# Editing a minibinder against the methyltransferase RsmD

The target is 16S rRNA (guanine(966)-N(2))-methyltransferase RsmD from Candidatus Pelagibacteraceae.

Target sequence: MRIISGKFRNTKLFIPPSKETRPLKDITKESIFNTLLHFKKLPFKFKNAKILDLYSGTGSFGLECLSRDASKVTFVENNKNALKILQKNIYKLNIEKKTSVIEYSVLNYLSNIDNFNYRVDLIFLDPPYKERNIFELIDSIIKANILKKNGIVVIHRNKKSKDNYPNNFKILDIRKYGASKIIYGNLAF

Starting binder: QEAAALFFSYASFFEPIDDTFEQFPKFPNRYRARARNKNTGDLLEVTFEFEDGEVFIPRIEKLD

Co-folded model of the target and the binder:
């Protein structure tokens, strides 16, 4: 697995020993980033963007954002083995000052930041395949008030999943790639 | 002291543990404390800082 584009292009990332986490496939990652760059309904710019990488694993998505000149990435992951590899990758790229590493559950993190004035431009949400309560996760994002007004949520799911979303979450696009689908959305006013 | 009180006023369910507060000599706006999540009982070590009127959390480490 490697950085695809930007200032760290072609850097090989440390990867898990293949049993605890599902890595984001390079083809799927490339497709997400191409959509974020070129899809007119997604007015997103990487430069100076603040990113929240939920269920980050070893950081493949968030680290790619930093390579493309995002200003800050917060990684939320509670698997200790994944976090060890994530920290090796952060150190390898010399980007410690641009990262936050949150060893906690996503729901507990989100429930404790609702009074903060820190907001992000993009949230990547990549829960385990078995996650059945996307509604609760999106609702927690909404209640945390962490997404900027024009911010975007990108959700990576099994393509067979059947999910419900809160009424004020608007789906902008859904793209399918092999066994996966990617949902792009924002918060309606 | 007052920085810790301010931070934990924002973090609704994190109860700070007395005598665990520390400052970073090389990062004067960065602090660390241990806290317990009142709802889950989780013991955490939280690194936080104040930057340009924003609260930022560089790190949370679960201790148990």
């Amino acid at each position: 697995m490697r950085i695809i584009s930007g200032k760290f292009r072609n850097t090989k990332l440390f990867i898990p020993p293949s049993k605890e986490t599902r890595p984001l496939k390079d083809i799927t990652k490339e497709s997400i980033f191409n959509t974020l760059l070129h899809f007119k309904k997604l007015p997103f710019k990487f430069k100076n963007a603040k990113i929240l990488d939920l269920y980050s694993g070893t950081g493949s998505f968030g680290l790619e954002c930093l390579s493309r000149d995002a200003s800050k990435v917060t990684f939320v992951e509670n698997n200790k083995n994944a976090l060890k590899i994530l920290q090796k990758n952060i150190y390898k790229l010399n980007i410690e000052k641009k990262t936050s590493v949150i060893e906690y559950s996503v729901l507990n993190y989100l429930s404790n930041i609702d009074n903060f004035n820190y907001r992000v431009d993009l949230i990547f949400l990549d829960p385990p395949y078995k996650e059945r309560n996307i509604f609760e996760l999106i609702d927690s994002i909404i209640k945390a008030n962490i997404l900027k007004k024009n911010g975007i949520v990108v959700i990576h799911r099994n393509k067979k999943s059947k999910d419900n979303y809160p009424n004020n979450f608007k789906i902008l696009d859904i793209r399918k790639y092999g066994a996966s689908k990617i949902i792009y959305g924002n918060l309606a006013f | 002291q007052e920085a810790a009180a301010l931070f934990f006023s924002y973090a609704s369910f994190f109860e700070p543990i007395d005598d665990t507060f520390e400052q970073f000599p090389k990062f004067p706006n960065r602090y660390r404390a241990r806290a317990r999540n009142k709802n889950t009982g989780d013991l955490l070590e939280v690194t936080f800082e104040f930057e340009d009127g924003e609260v930022f959390i560089p790190r949370i480490e679960k201790l148990d």

All structures and binding changes described here are computational predictions, not experimental observations.

## P58K

Binder Pro58, in strand 4, pairs its backbone with that of target Val101. Lysine here is predicted to improve binding greatly.

Lys58 keeps the pairing and adds hydrogen bonds to the backbone of target Glu96 and Thr99. These probably anchor the strand, outweighing contacts lost elsewhere. P58K is carried forward.

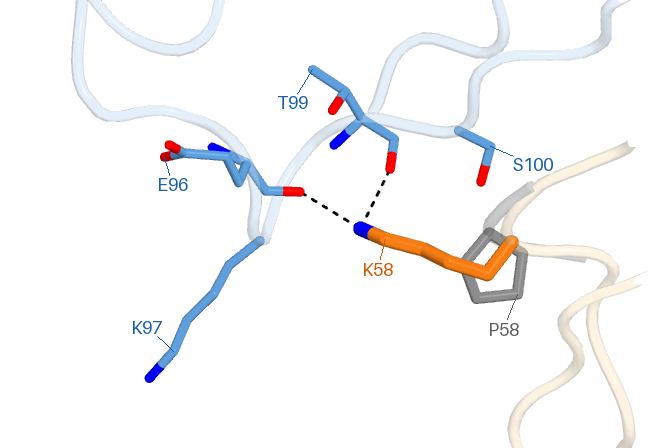
P58K beside target Glu96, Lys97, Thr99 and Ser100, with the old side chain gray, the new one orange and target residues blue. Throughout, dashed lines are the polar contacts of just the one model drawn; the text counts only contacts that most of the models share.

## A11F/E54D

Binder loop residue Ala11 rests against target Phe116, while Glu54 in strand 4 grazes target Asn117. The pair of edits is predicted to be neutral and is not kept.

Phe11 reaches target Asn112 as well as Phe116, and Asp54 has no lasting partner. Binder Tyr10 lets go of target Asn115, so gains and losses may cancel.

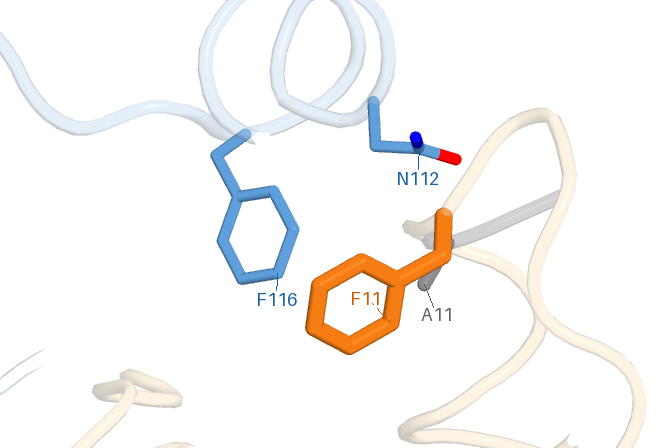
A11F with target Asn112 and Phe116.

## A11G/V55M

The binder's Ala11 and Val55, the latter in strand 4, both lie against target Phe116. Predicted binding hardly changes, and neither edit is retained.

Met55 maintains that contact, whereas Gly11 only brushes the target. New packing by binder Phe13 and Phe14 against target Ile113 may offset what is lost.

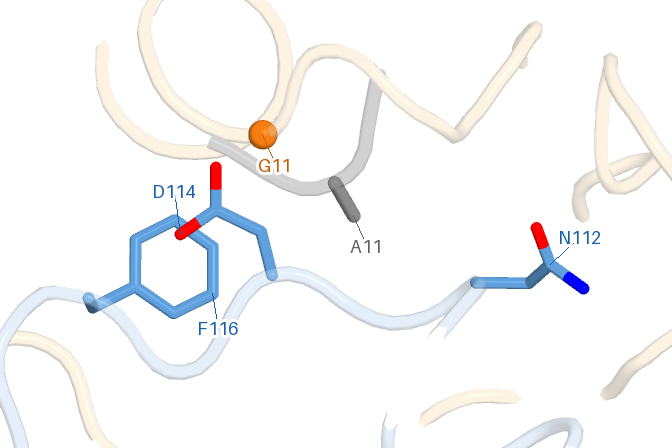
A11G with target Asn112, Asp114 and Phe116.

## F13Y

Phe13, in a binder loop, leans on target Asn112. By the model, this mutant is about as likely to bind as the best design so far, so Phe13 stays.

Tyr13 packs similarly and gains a backbone hydrogen bond to target Asn112. Its added hydroxyl appears to contribute little.

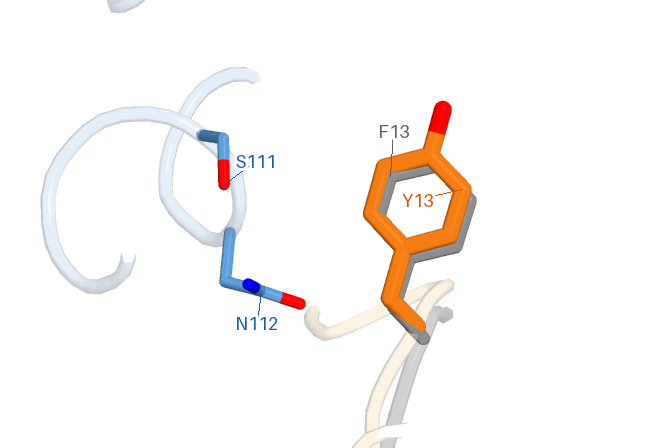
F13Y with target Ser111 and Asn112.

## Y10R/N39R

Binder Tyr10, in helix 1, touches target Asn115 and Phe116, with a backbone hydrogen bond to Asn115. Binder loop residue Asn39 has no stable contact. The mutant is predicted to bind more tightly, and both edits join P58K.

Arg10 preserves the packing without the hydrogen bond, Arg39 skims target Ser111, and binder Glu54 settles against target Asn117. Arginine's long hydrocarbon stem may substitute for the ring, but this mutant cannot assign credit to either edit.

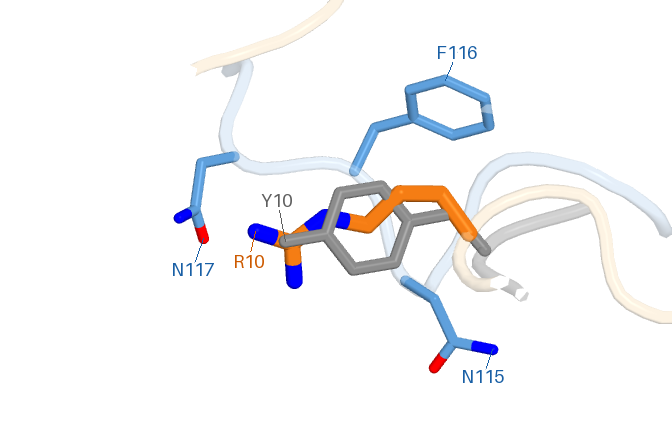
Y10R with target Asn115, Phe116 and Asn117.

## F7L

Phe7, in binder helix 1, sits against target Phe116. Leucine is predicted to impair binding and is not adopted.

Leu7 still reaches target Phe116, but a smaller aliphatic group probably covers that ring less well than another aromatic ring does.

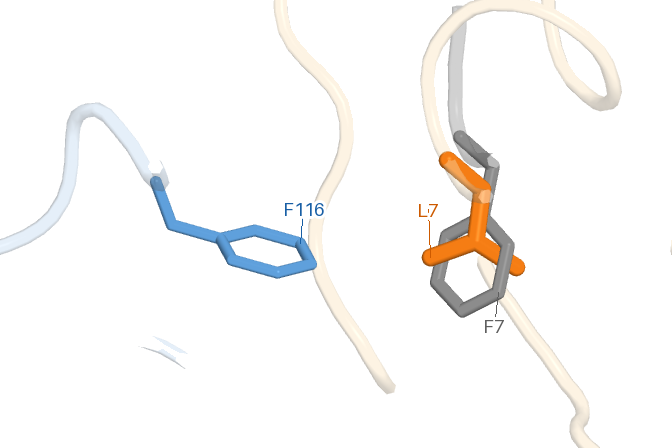
F7L with target Phe116.

## A5E/A11F

Binder Ala5, in helix 1, makes no persistent contact, while Ala11 adjoins target Phe116. Together the edits are predicted to be deleterious, and both are dropped.

Glu5 finds no partner. Phe11 meets target Ile113 and Phe116, but binder Phe7 and Arg10 lose their hold on Phe116. The bulky ring may crowd them out, although Glu5 could also matter.

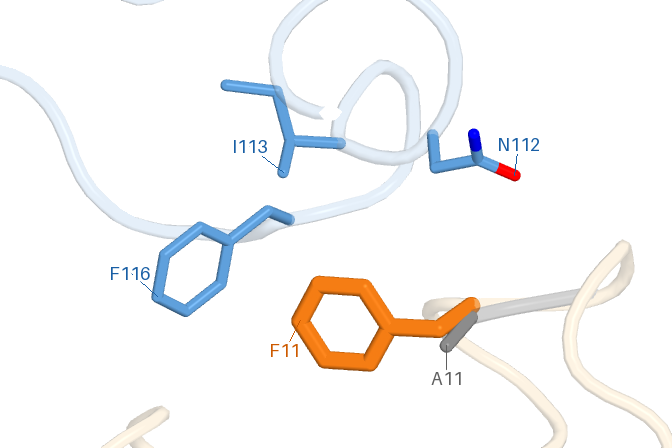
A11F with target Asn112, Ile113 and Phe116.

## V46I/I60L

Binder Val46, in strand 3, has no regular target partner. Ile60, in strand 4, pairs with the backbone of target Val101 and Glu103 and touches target Ile102. This mutant is inferior by the score and is set aside.

Leu60 retains those interactions and also reaches target Tyr104, while Ile46 remains unengaged. The contacts do not explain the decline.

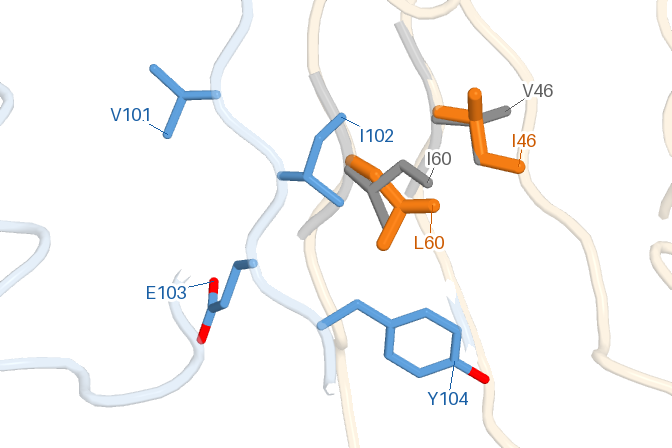
V46I/I60L with target Val101, Ile102, Glu103 and Tyr104.

## R10H

Binder Arg10 lies along target Asn115 and Phe116. With histidine, the design is predicted to bind more weakly, so arginine remains.

His10 touches both residues and restores the backbone hydrogen bond that tyrosine made. Arginine's reach or positive charge may therefore matter more than that bond.

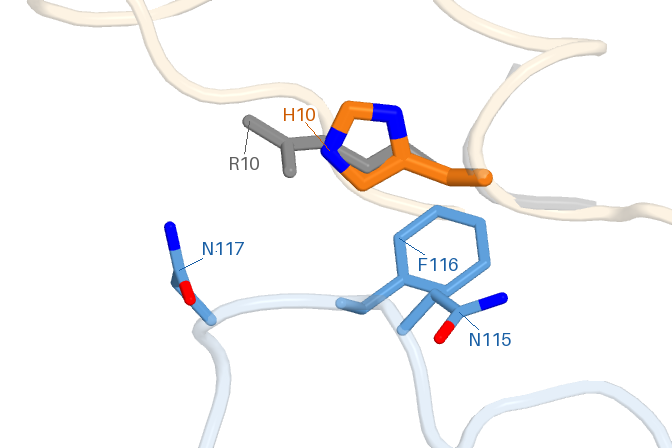
R10H with target Asn115, Phe116 and Asn117.

## L44F

Leu44, in binder strand 3, nestles against target Tyr104. The model makes this mutant less likely to bind, and Leu44 is kept.

Phe44 still contacts the tyrosine, but binder Asp42 loses both its hydrogen bond and its packing there. The larger ring probably disturbs a close fit.

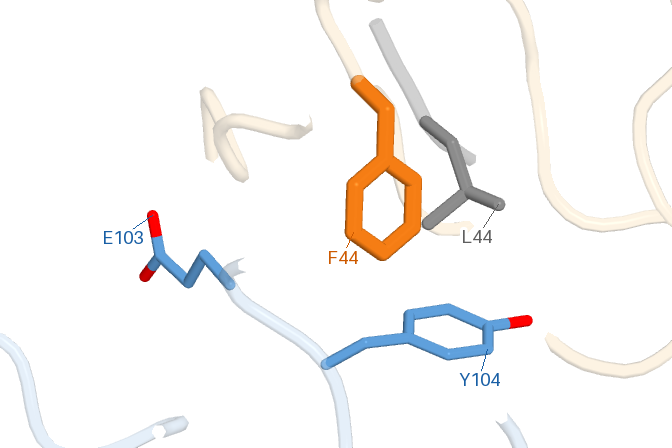
L44F with target Glu103 and Tyr104.

## F13G/N37D

Binder Phe13 contacts target Asn112, and Asn37, in strand 2, hydrogen-bonds to target Tyr104. The predicted effect is neutral, leaving the best design so far unchanged.

Gly13 gives up most of its contact, while Asp37 bonds to both target Tyr104 and Asn112. Binder Arg39 also bonds to target Asn108 and Ser111. These polar gains may compensate for the missing ring.

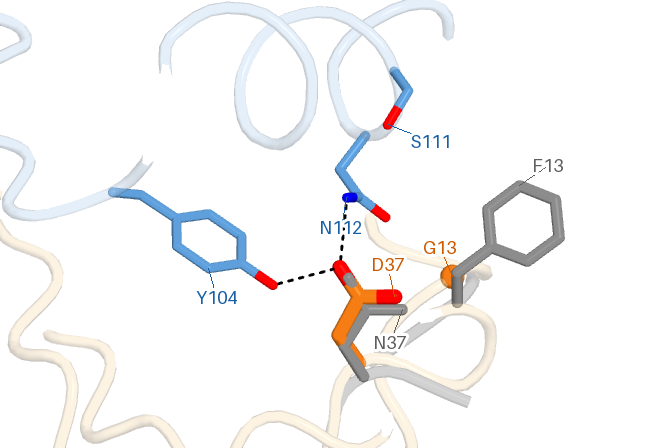
F13G/N37D with target Tyr104, Ser111 and Asn112.

## A11F/T47I

Binder Ala11 borders target Phe116, whereas Thr47, in strand 3, lacks a consistent contact. This combination is predicted to be strongly deleterious and is discarded.

Ile47 gains no contact. Phe11 touches target Phe116, and binder Phe7 and Arg10 again lose it, suggesting competition for space. Yet A11F/E54D is predicted to be neutral in the earlier design bearing Tyr10, so any cost seems to depend on context, and T47I may contribute.

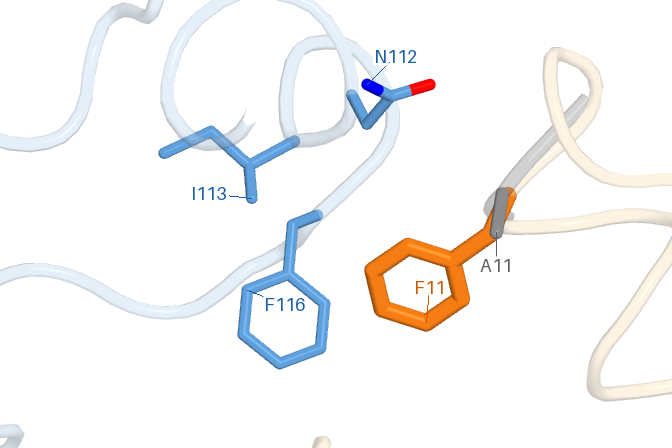
A11F with target Asn112, Ile113 and Phe116.

## F14K

Phe14, in binder strand 1, spans target Tyr104 and Asn112. The lysine mutant is predicted to bind far more weakly, so Phe14 stays.

Lys14 makes no sustained contact with the target. A flexible, charged chain presumably cannot replace the broad nonpolar face of the ring.

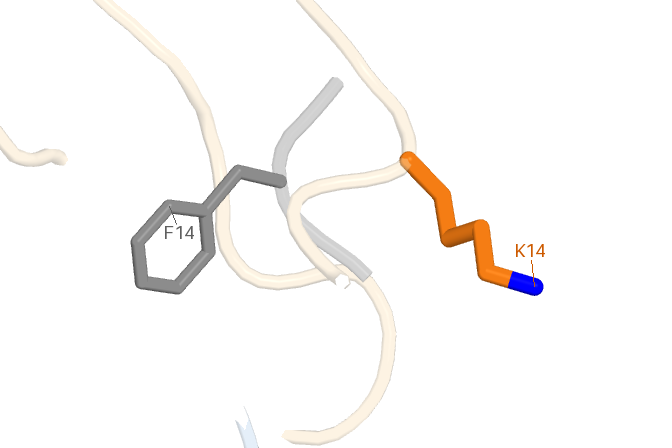
F14K, with the old binder laid onto the new pose and no target residue near enough to draw.

## S12P/N37D

Binder loop residue Ser12 lightly touches target Asn115, and Asn37 bonds to target Tyr104. By the score, the mutant is comparable to the best design so far, which it does not replace.

Pro12 stays peripheral. Asp37 again bonds to target Tyr104 and Asn112, but binder Phe13 and Phe14 each lose some packing, which may cancel the gain.

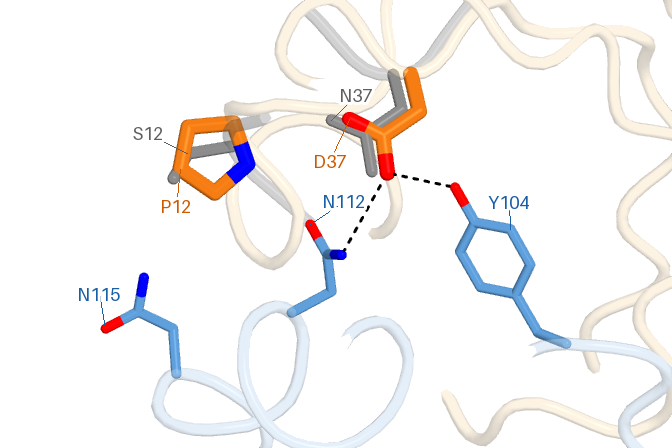
S12P/N37D with target Tyr104, Asn112 and Asn115.

## F7E

The ring of binder Phe7 meets that of target Phe116. Glutamate is predicted to impair binding severely and is not carried forward.

Glu7 has no steady partner, binder Arg10 leaves target Asn115 and Phe116, and binder Arg30 loses its salt bridge to target Glu96. A carboxylate is costly to bury against a nonpolar ring, which could explain why it fares worse than leucine.

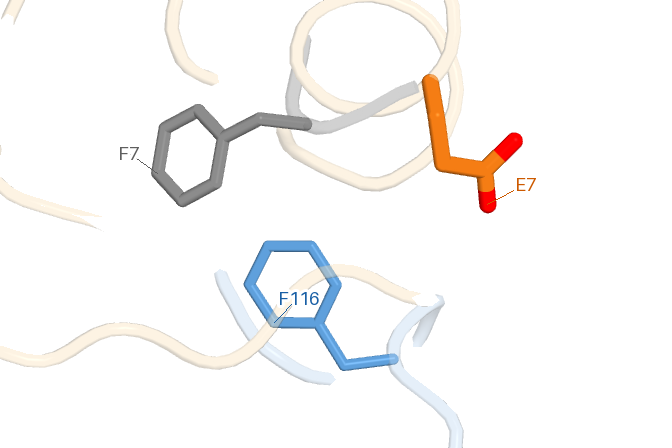
F7E with target Phe116.

## F56I/I60L

In binder strand 4, Phe56 rests on target Tyr118, while Ile60 lies against target Ile102 and pairs with the neighboring backbone. Weaker binding is predicted, and neither edit is kept.

Ile56 only grazes target Lys72 and Tyr118, while Leu60 keeps its contacts and adds target Tyr104. Lost aromatic packing is a plausible cause, but both mutants containing I60L are inferior by the score, so F56I cannot be singled out.

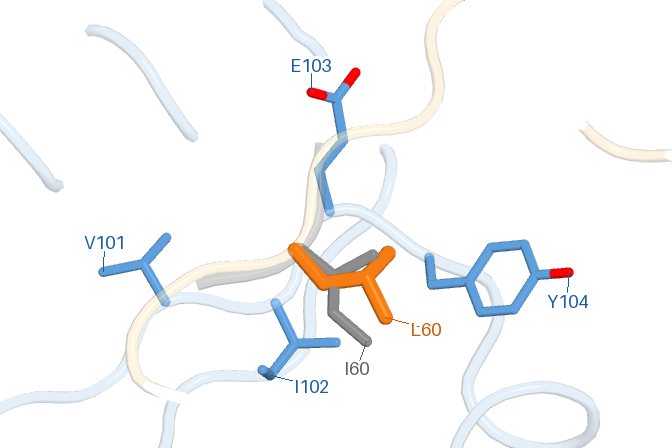
I60L with target Val101, Ile102, Glu103 and Tyr104.

## Y10R/N39R/P58K and what the target favors

The best design overall carries Y10R/N39R/P58K. It is predicted to bind far more tightly than the starting binder, and its interface is modelled with confidence.

Final binder: QEAAALFFSRASFFEPIDDTFEQFPKFPNRYRARARNKRTGDLLEVTFEFEDGEVFIKRIEKLD

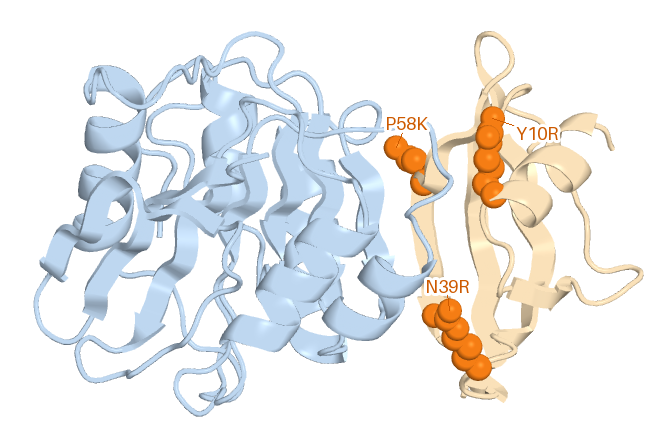
The final complex, with the target pale blue, the binder pale orange and the Y10R/N39R/P58K side chains as orange spheres.

The predictions favor a binder strand that pairs with the backbone of target Val101 and Glu103 through positions 58 and 60. Lysine at 58 gives the clearest gain, and in the final model it bonds to the backbone of target Glu96 and Thr99 and forms a salt bridge with Glu96.

Around target Phe116, they favor aromatic Phe7 on the binder, supported by nonpolar Val55 and Ile57, with arginine over histidine at 10 and probably a small residue at 11. Around target Tyr104, the preferred binder offers aromatic Phe14, compact Leu44, and hydrogen bonds from positions 37 and 42. Binder Phe56 and Ile60 seem worth keeping, though neither is tested alone, while position 13 is more tolerant.

The predictions argue against replacing the binder's rings at 7 or 14 with charged side chains, and against adding bulk at 44, or probably 11, that displaces neighboring contacts.